# Shaping a minibinder against a NIPSNAP protein

The binder covers a stretch of β-strands and neighbouring loops on a NIPSNAP protein from Pseudomonadota. This surface mixes aromatic and aliphatic side chains with several positively charged ones.

Target sequence: MPGYVRLKRGLQGREKTFSLLRNGQLIHYYMTHVYRVEPADCRVDFRHGIRFGGNSVIYDHRTYICRPGTIKKHMKLYEEHGWSVQSRHLGKPLLYGAVETGDVNSYVHIWVFESAADRAAKRAALQADPDWQAYLAKSAEAGYLIKQENKILVPAPFFEG

Starting 84-residue minibinder: MSSDDIWLVGLSVEGINLIMVVGEGEAYIFDAETNRSLLRYEDGEVTRNEEADETLSPELREVVDDLGDNPELIEEMMEEAREA

Structure prediction before any mutation:
């Protein structure tokens, strides 16, 4: 038995209202905005929420921090031993750049994936690649990196990346 | 044939903002603030997102309970959204 009463449209003629009885008290629902979207412009994932834009992606924004005086040495080591294998598995990064002002011993690189599952699969393949393991061993021996940070980002509703 | 239309619906109830996504025979309800999935409606039945239950405020939990126990309200909101 439904405990609701349908009311006329809201105060500015754009809202519709619905009511539900909860223990004798009317609880009002206001439908504040309604708009139609094309399925390609909105993706619904019951576990992960709503995403806007065409092909929704996620970004893995990474900041790596080097000991002062070592960032050029690190970049050379990565260019020689890590860049080819990482880009082979993860694709072309959206951005890869050294910080010019502020924390100048750091650099940022951003990788794009179709989903968390896509990211997990590609990173697993990277970790299994002997060329990548060889780079990681060289990097660990060199000791240029002192900290690694990452953030997973989702596109803003107005941006298609 | 069949409609591919999707409607995005803003809902406000007791100071809580929700988003409802309406398809042909189904709807999903999300917490607008966190983008967390709360409920799925399909063919007269409501399924709760069990993973969200641990993080719901008491106020939001009451709203989720109300909607989960009253699928006809969701159906009416879906019909009104399609008329917009």
């Amino acid at each position: 038995m439904p405990g609701y009463v349908r009311l006329k449209r809201g105060l500015q003629g754009r809202e519709k209202t619905f009511s539900l009885l909860r223990n004798g008290q009317l609880i009002h629902y206001y439908m504040t905005h309604v708009y139609r979207v094309e399925p390609a412009d909105c993706r619904v994932d019951f576990r992960h929420g709503i995403r806007f834009g065409g092909n929704s992606v996620i970004y893995d924004h990474r900041t790596y921090i080097c000991r002062p005086g070592t960032i050029k040495k690190h970049m050379k080591l990565y260019e020689e031993h890590g860049w080819s294998v990482q880009s082979r598995h993860l694709g072309k990064p959206l951005l890869y750049g050294a910080v010019e002002t502020g924390d100048v011993n750091s650099y940022v690189h951003i990788w794009v994936f179709e989903s968390a599952a896509d990211r997990a699969a590609k990173r697993a393949a990277l970790q299994a690649d002997p060329d990548w393991q060889a780079y990681l061993a060289k990097s660990a021996e060199a000791g240029y990196l002192i900290k690694q940070e990452n953030k997973i980002l989702v596109p803003a509703p107005f941006f298609e990346g | 044939m069949s409609s591919d239309d999707i409607w995005l619906v803003g809902l406000s109830v007791e100071g809580i903002n929700l988003i409802m996504v309406v398809g042909e025979g189904e709807a999903y309800i999300f917490d607008a603030e966190t983008n967390r999935s709360l409920l799925r409606y399909e063919d007269g039945e409501v399924t709760r997102n069990e993973e969200a239950d641990e993080t719901l405020s008491p106020e939001l939990r009451e709203v989720v309970d109300d909607l989960g126990d009253n699928p006809e309200l969701i159906e009416e909101m879906m019909e009104e959204a399609r008329e917009a």

All structures here, and all verdicts on whether binding strengthens, weakens or holds, are computed rather than measured. Each design modifies the running best, initially the starting sequence, and is compared with it. Replacements always refer to the binder.

## Design 1: E14I/E76R

Problem: Loop residue E14 forms a salt bridge with target R22 and touches I27. In helix 3, E76 contacts target Y4, R6 and F18. What would you expect E14I/E76R to do to binding?

Solution: Probably nothing, so the running best stays. I14 only grazes the target, and R76 keeps just target F18. The lost salt bridges to target R22 and R6 appear dispensable.

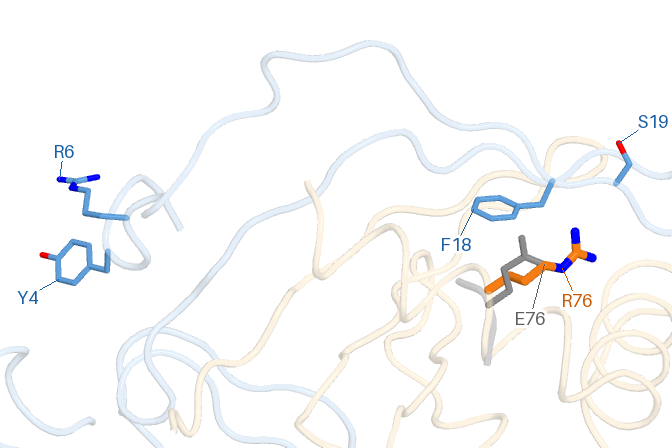
E76R beside target Y4, R6 and F18, with the old side chain gray, the new one orange and target residues blue. These views use one predicted model apiece and draw its polar contacts as dashes; the text goes by what most predictions agree on, which may be fewer bonds.

## Design 2: E51K

Problem: E51, in helix 1, forms a salt bridge with target R47. Rate E51K: helps, hurts or neutral?

Solution: Neutral, by prediction, and it is not kept. K51 has no lasting target contact, suggesting that the original charge pair contributes little.

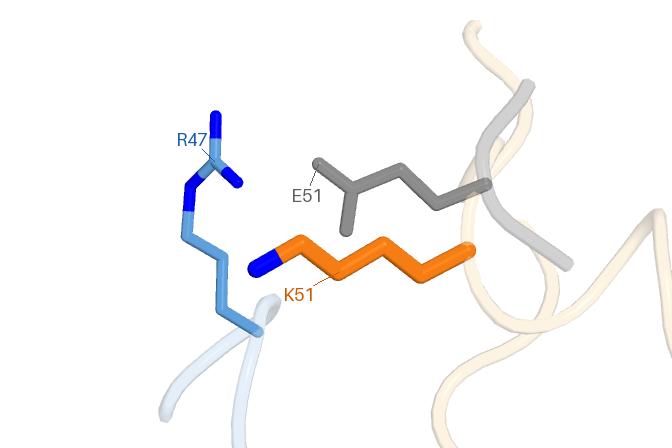
E51K beside target R47.

## Design 3: G10V

Problem: G10, in strand 1, makes backbone hydrogen bonds with target T32 and H33. If we introduce G10V, does binding go down?

Solution: No, it is predicted to go up, and G10V is carried forward. Valine keeps those bonds and rests against target H33. Its β-branched side chain also favors strand geometry, which may steady the pairing.

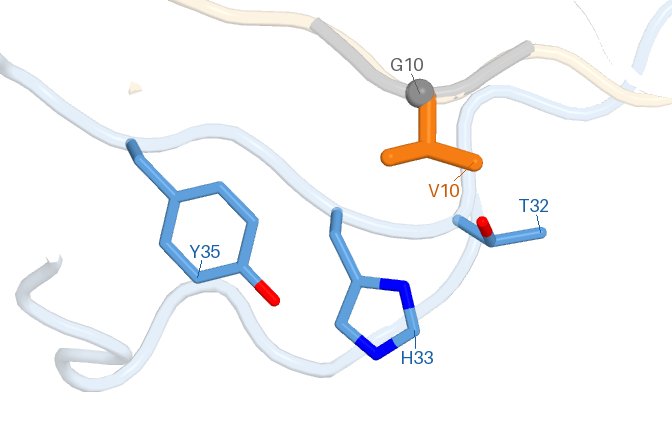
G10V beside target T32, H33 and Y35.

## Design 4: L39M

Problem: L39, in strand 4, only brushes target F46. Would swapping the running best for the L39M variant improve binding?

Solution: No, it is modelled as a lateral change, and L39 stays. Methionine also just skims target F46, apparently offering nothing extra at this fringe position.

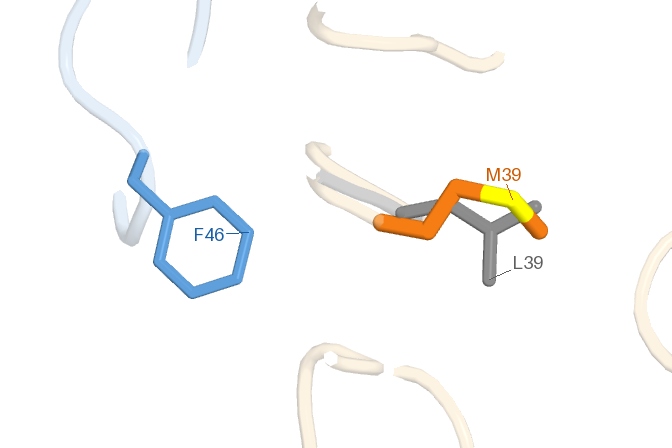
L39M near target F46, with the old binder overlaid on the new pose.

## Design 5: I6V

Problem: Loop residue I6 pairs its backbone with target V37 and touches P39. Briefly: I6V and binding?

Solution: No predicted effect, so I6 remains. Valine preserves the backbone bond and contacts target V37 and P39, so either branched side chain seems adequate.

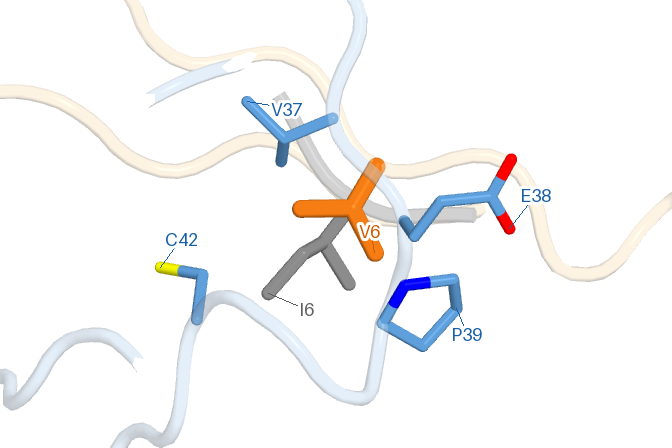
I6V beside target V37, E38 and P39.

## Design 6: F30L/A84T

Problem: F30, in strand 3, lies against target V44, G49 and I50. The binder's terminal A84 touches target V34. Determine whether binding rises after F30L/A84T.

Solution: Yes, computed binding rises, and both replacements are kept. Each retains its contacts, while binder L8 gains target I50 and binder Y28 gains target D45. The smaller leucine may let its neighbours settle against the target loop, but neither replacement is tested alone.

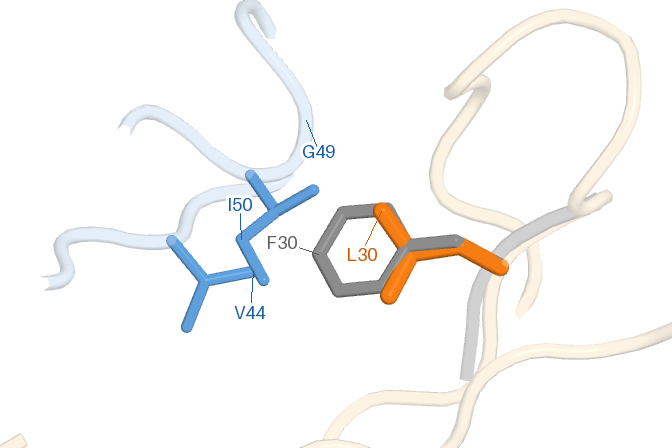
F30L beside target V44, G49 and I50, with the old binder overlaid on the new pose.

## Design 7: V9A/V10Q

Problem: In strand 1, V9 contacts target M31 and V34, while V10 pairs with target T32 and H33. What would you expect from V9A/V10Q?

Solution: Probably much weaker binding, so both valines stay. A9 reaches the same partners with less nonpolar surface, and Q10 loses the backbone bond to target H33. Either replacement could loosen the strand pairing.

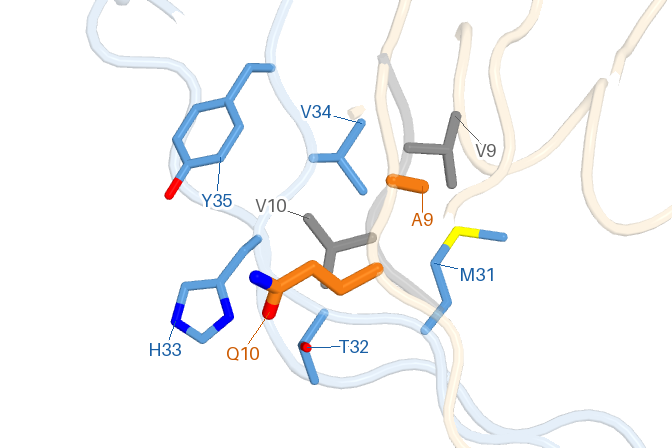
V9A/V10Q beside target M31, T32, H33 and V34.

## Design 8: E51R/D66A

Problem: E51 now has no stable target contact. D66, in helix 2, touches target L20 and forms a salt bridge with R22. Does E51R/D66A help, hurt or do neither?

Solution: It hurts predicted binding greatly and is dropped. R51 grazes target N55, and A66 touches target R22 without pairing charges. The binder shifts, and its L8 loses target I50 and F52. That movement may explain the loss, though neither replacement can be singled out.

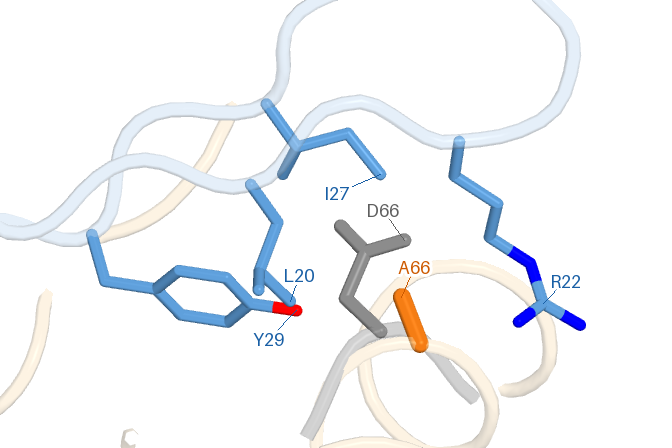
D66A beside target L20, R22 and Y29.

## Design 9: Y28V/E62K

Problem: Y28, in strand 3, covers target V44, D45 and F46. E62, in helix 2, pairs with the charge of target R22. If we introduce Y28V/E62K, does binding go down?

Solution: Yes, it is predicted to drop, so neither is kept. V28 scarcely reaches target F46, and K62 scarcely reaches target R22. Lost aromatic packing, repulsion between positive charges, or both could be responsible.

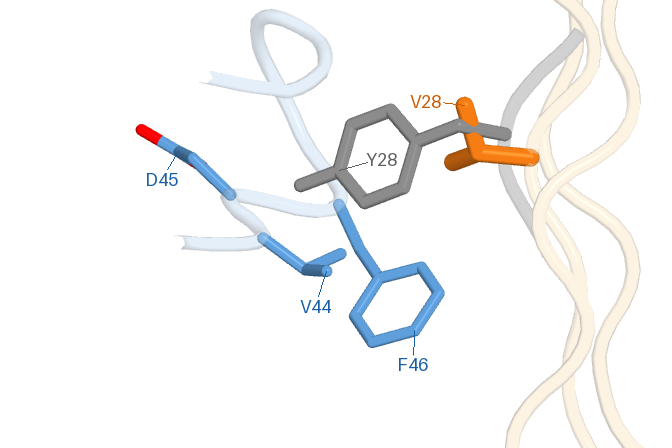
Y28V beside target V44, D45 and F46.

## Design 10: V9N

Problem: V9 sits against the nonpolar target residues M31 and V34. Would the V9N variant improve on the running best?

Solution: No, it is a large predicted setback, and V9 stays. Asparagine loses target V34, and binder V10 loses its backbone bond to target H33. This position likely needs a nonpolar, strand-favoring side chain, consistent with design 7.

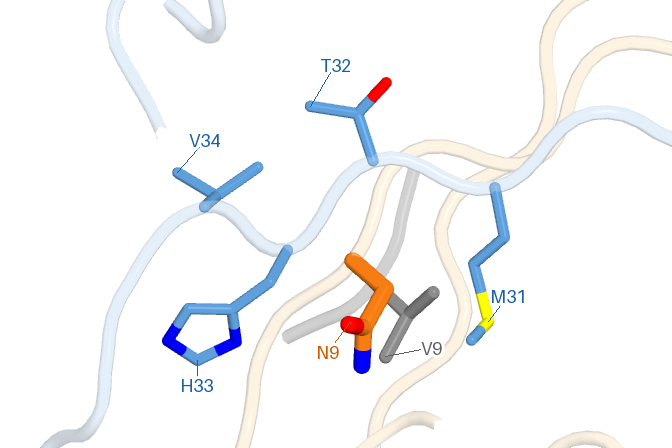
V9N beside target M31, H33 and V34.

## Design 11: L73Y/E80M

Problem: In helix 3, L73 contacts target F18, L20 and Y29. E80 touches target F18 and M31 and forms a salt bridge with K16. Briefly: L73Y/E80M and binding?

Solution: The pair impairs modelled binding and is discarded. Y73 loses target Y29, while M80 trades the salt bridge for a backbone hydrogen bond and adds target T17. Tyrosine may fit this patch less well than leucine, but the two effects are not separated.

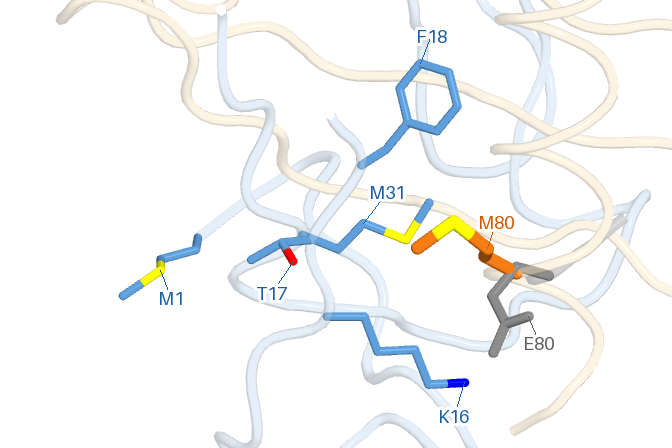
E80M beside target K16, T17, F18 and M31.

## Design 12: D66G

Problem: D66 rests on target L20 and pairs with target R22. Determine whether binding rises after D66G.

Solution: No, predicted binding stays flat, and D66 remains. Glycine makes only faint contacts, but binder D69 picks up a salt bridge with target R22, which may compensate.

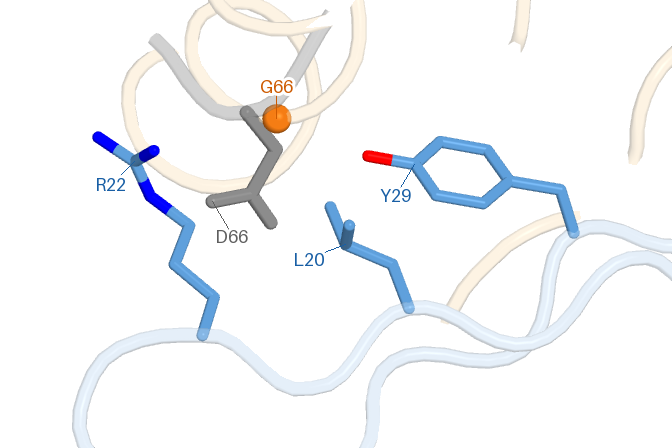
D66G near target L20, R22 and Y29, with the old binder overlaid on the new pose.

## Design 13: E80N

Problem: E80 lies against target K16, F18 and M31, pairing with the lysine's charge. What, if anything, would you expect E80N to do to binding?

Solution: Probably nothing, and E80 stays. Asparagine keeps target F18 and hydrogen-bonds to target K8, while binder E76 regains its salt bridge with target R6. These polar contacts seem interchangeable.

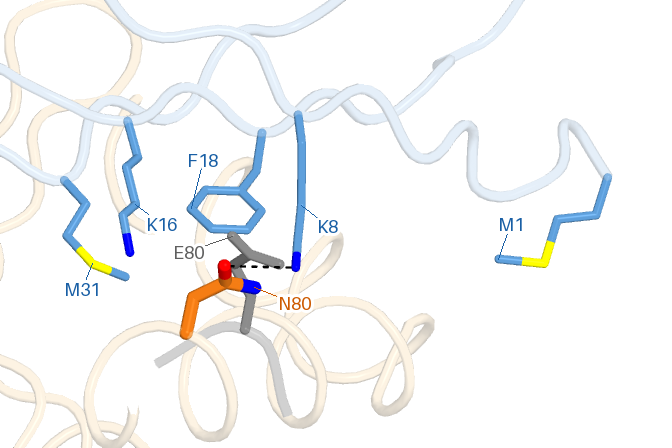
E80N beside target K8, K16 and F18.

## Design 14: N35F

Problem: Loop residue N35 touches target G49 and I50 and hydrogen-bonds to the latter's backbone. Rate N35F: helps, hurts or neutral?

Solution: It hurts badly in the prediction, so N35 is retained. Phenylalanine meets target I50 and F52, but its ring cannot supply the hydrogen bond. Binder L8, Y28 and L30 each lose a contact too, suggesting that asparagine helps position the target loop.

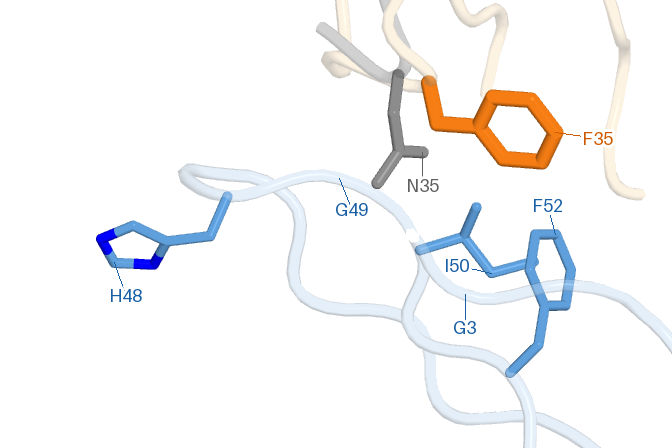
N35F beside target G49, I50 and F52.

## Design 15: D66E

Problem: D66 meets target L20 and R22 with a short acidic side chain. If we lengthen it with D66E, does binding go down?

Solution: Yes, computed binding drops, and D66 stays. Glutamate keeps the salt bridge with target R22 and even adds a hydrogen bond to target Y29, although binder M77 loses that tyrosine. The contacts do not clearly explain the decline.

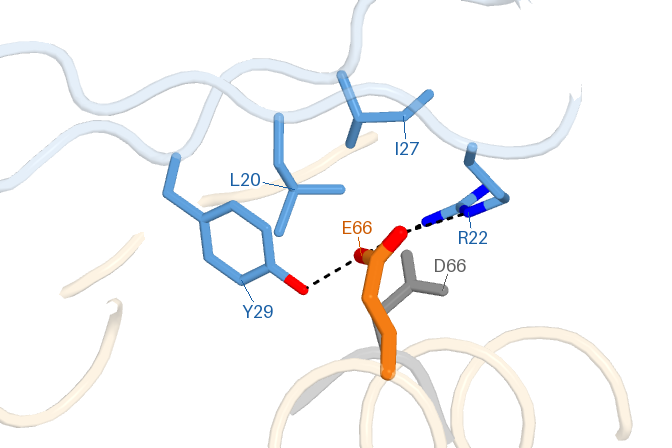
D66E beside target L20, R22 and Y29.

## Design 16: I19W

Problem: I19, in strand 2, makes no persistent target contact in the running best. Would switching to the I19W variant improve binding?

Solution: Yes, an improvement is predicted, and I19W is kept. The large indole ring reaches target I50 and F52, probably burying nonpolar surface that isoleucine misses. Backbone bonds also appear from binder M1 to target V44 and from binder N35 to target I50, the latter replacing N35's side-chain bond.

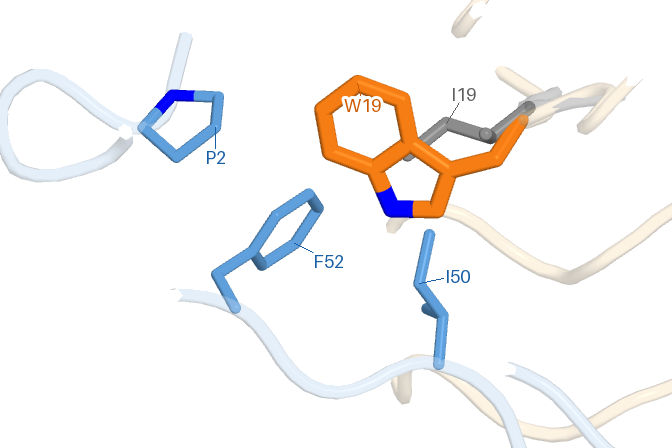
I19W beside target P2, I50 and F52.

## The overall best: G10V/I19W/F30L/A84T

Design 16 is predicted to bind far better than the start, and its interface is modelled with confidence.

Final sequence: MSSDDIWLVVLSVEGINLWMVVGEGEAYILDAETNRSLLRYEDGEVTRNEEADETLSPELREVVDDLGDNPELIEEMMEEARET

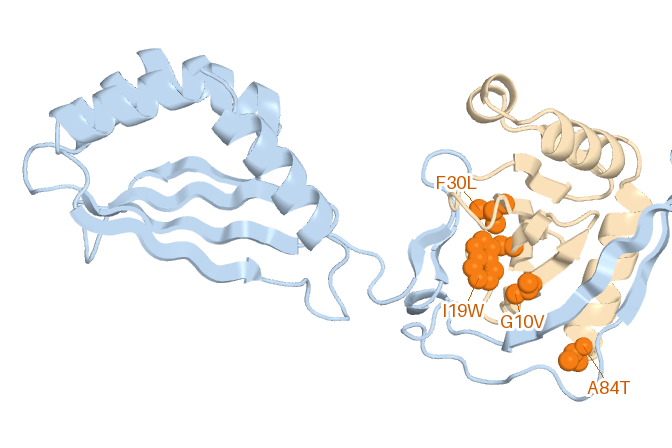
The final complex, with the target pale blue, the binder pale orange and side chains that differ from the start as orange spheres.

## What this target wants

The predictions favor a binder strand paired with the target backbone between Y30 and V37. Nonpolar, β-branched valine suits binder positions 9 and 10, facing target M31, H33 and V34.

They also favor covering target V44, F46, I50 and F52, with a large aromatic at binder position 19 and a small polar asparagine at 35. Binder Y28 and L30 contact this region too, but their support comes only from paired replacements, as does that for L73 and T84 elsewhere.

Individual salt bridges appear less important, since those from binder positions 14, 51, 66, 76 and 80 can be lost with little predicted effect. Position 66 still needs care, as it tolerates glycine but fares worse with glutamate. The predictions argue against asparagine at 9, phenylalanine at 35, and combinations that loosen the strand pairing or pull the binder away from the target's nonpolar patches.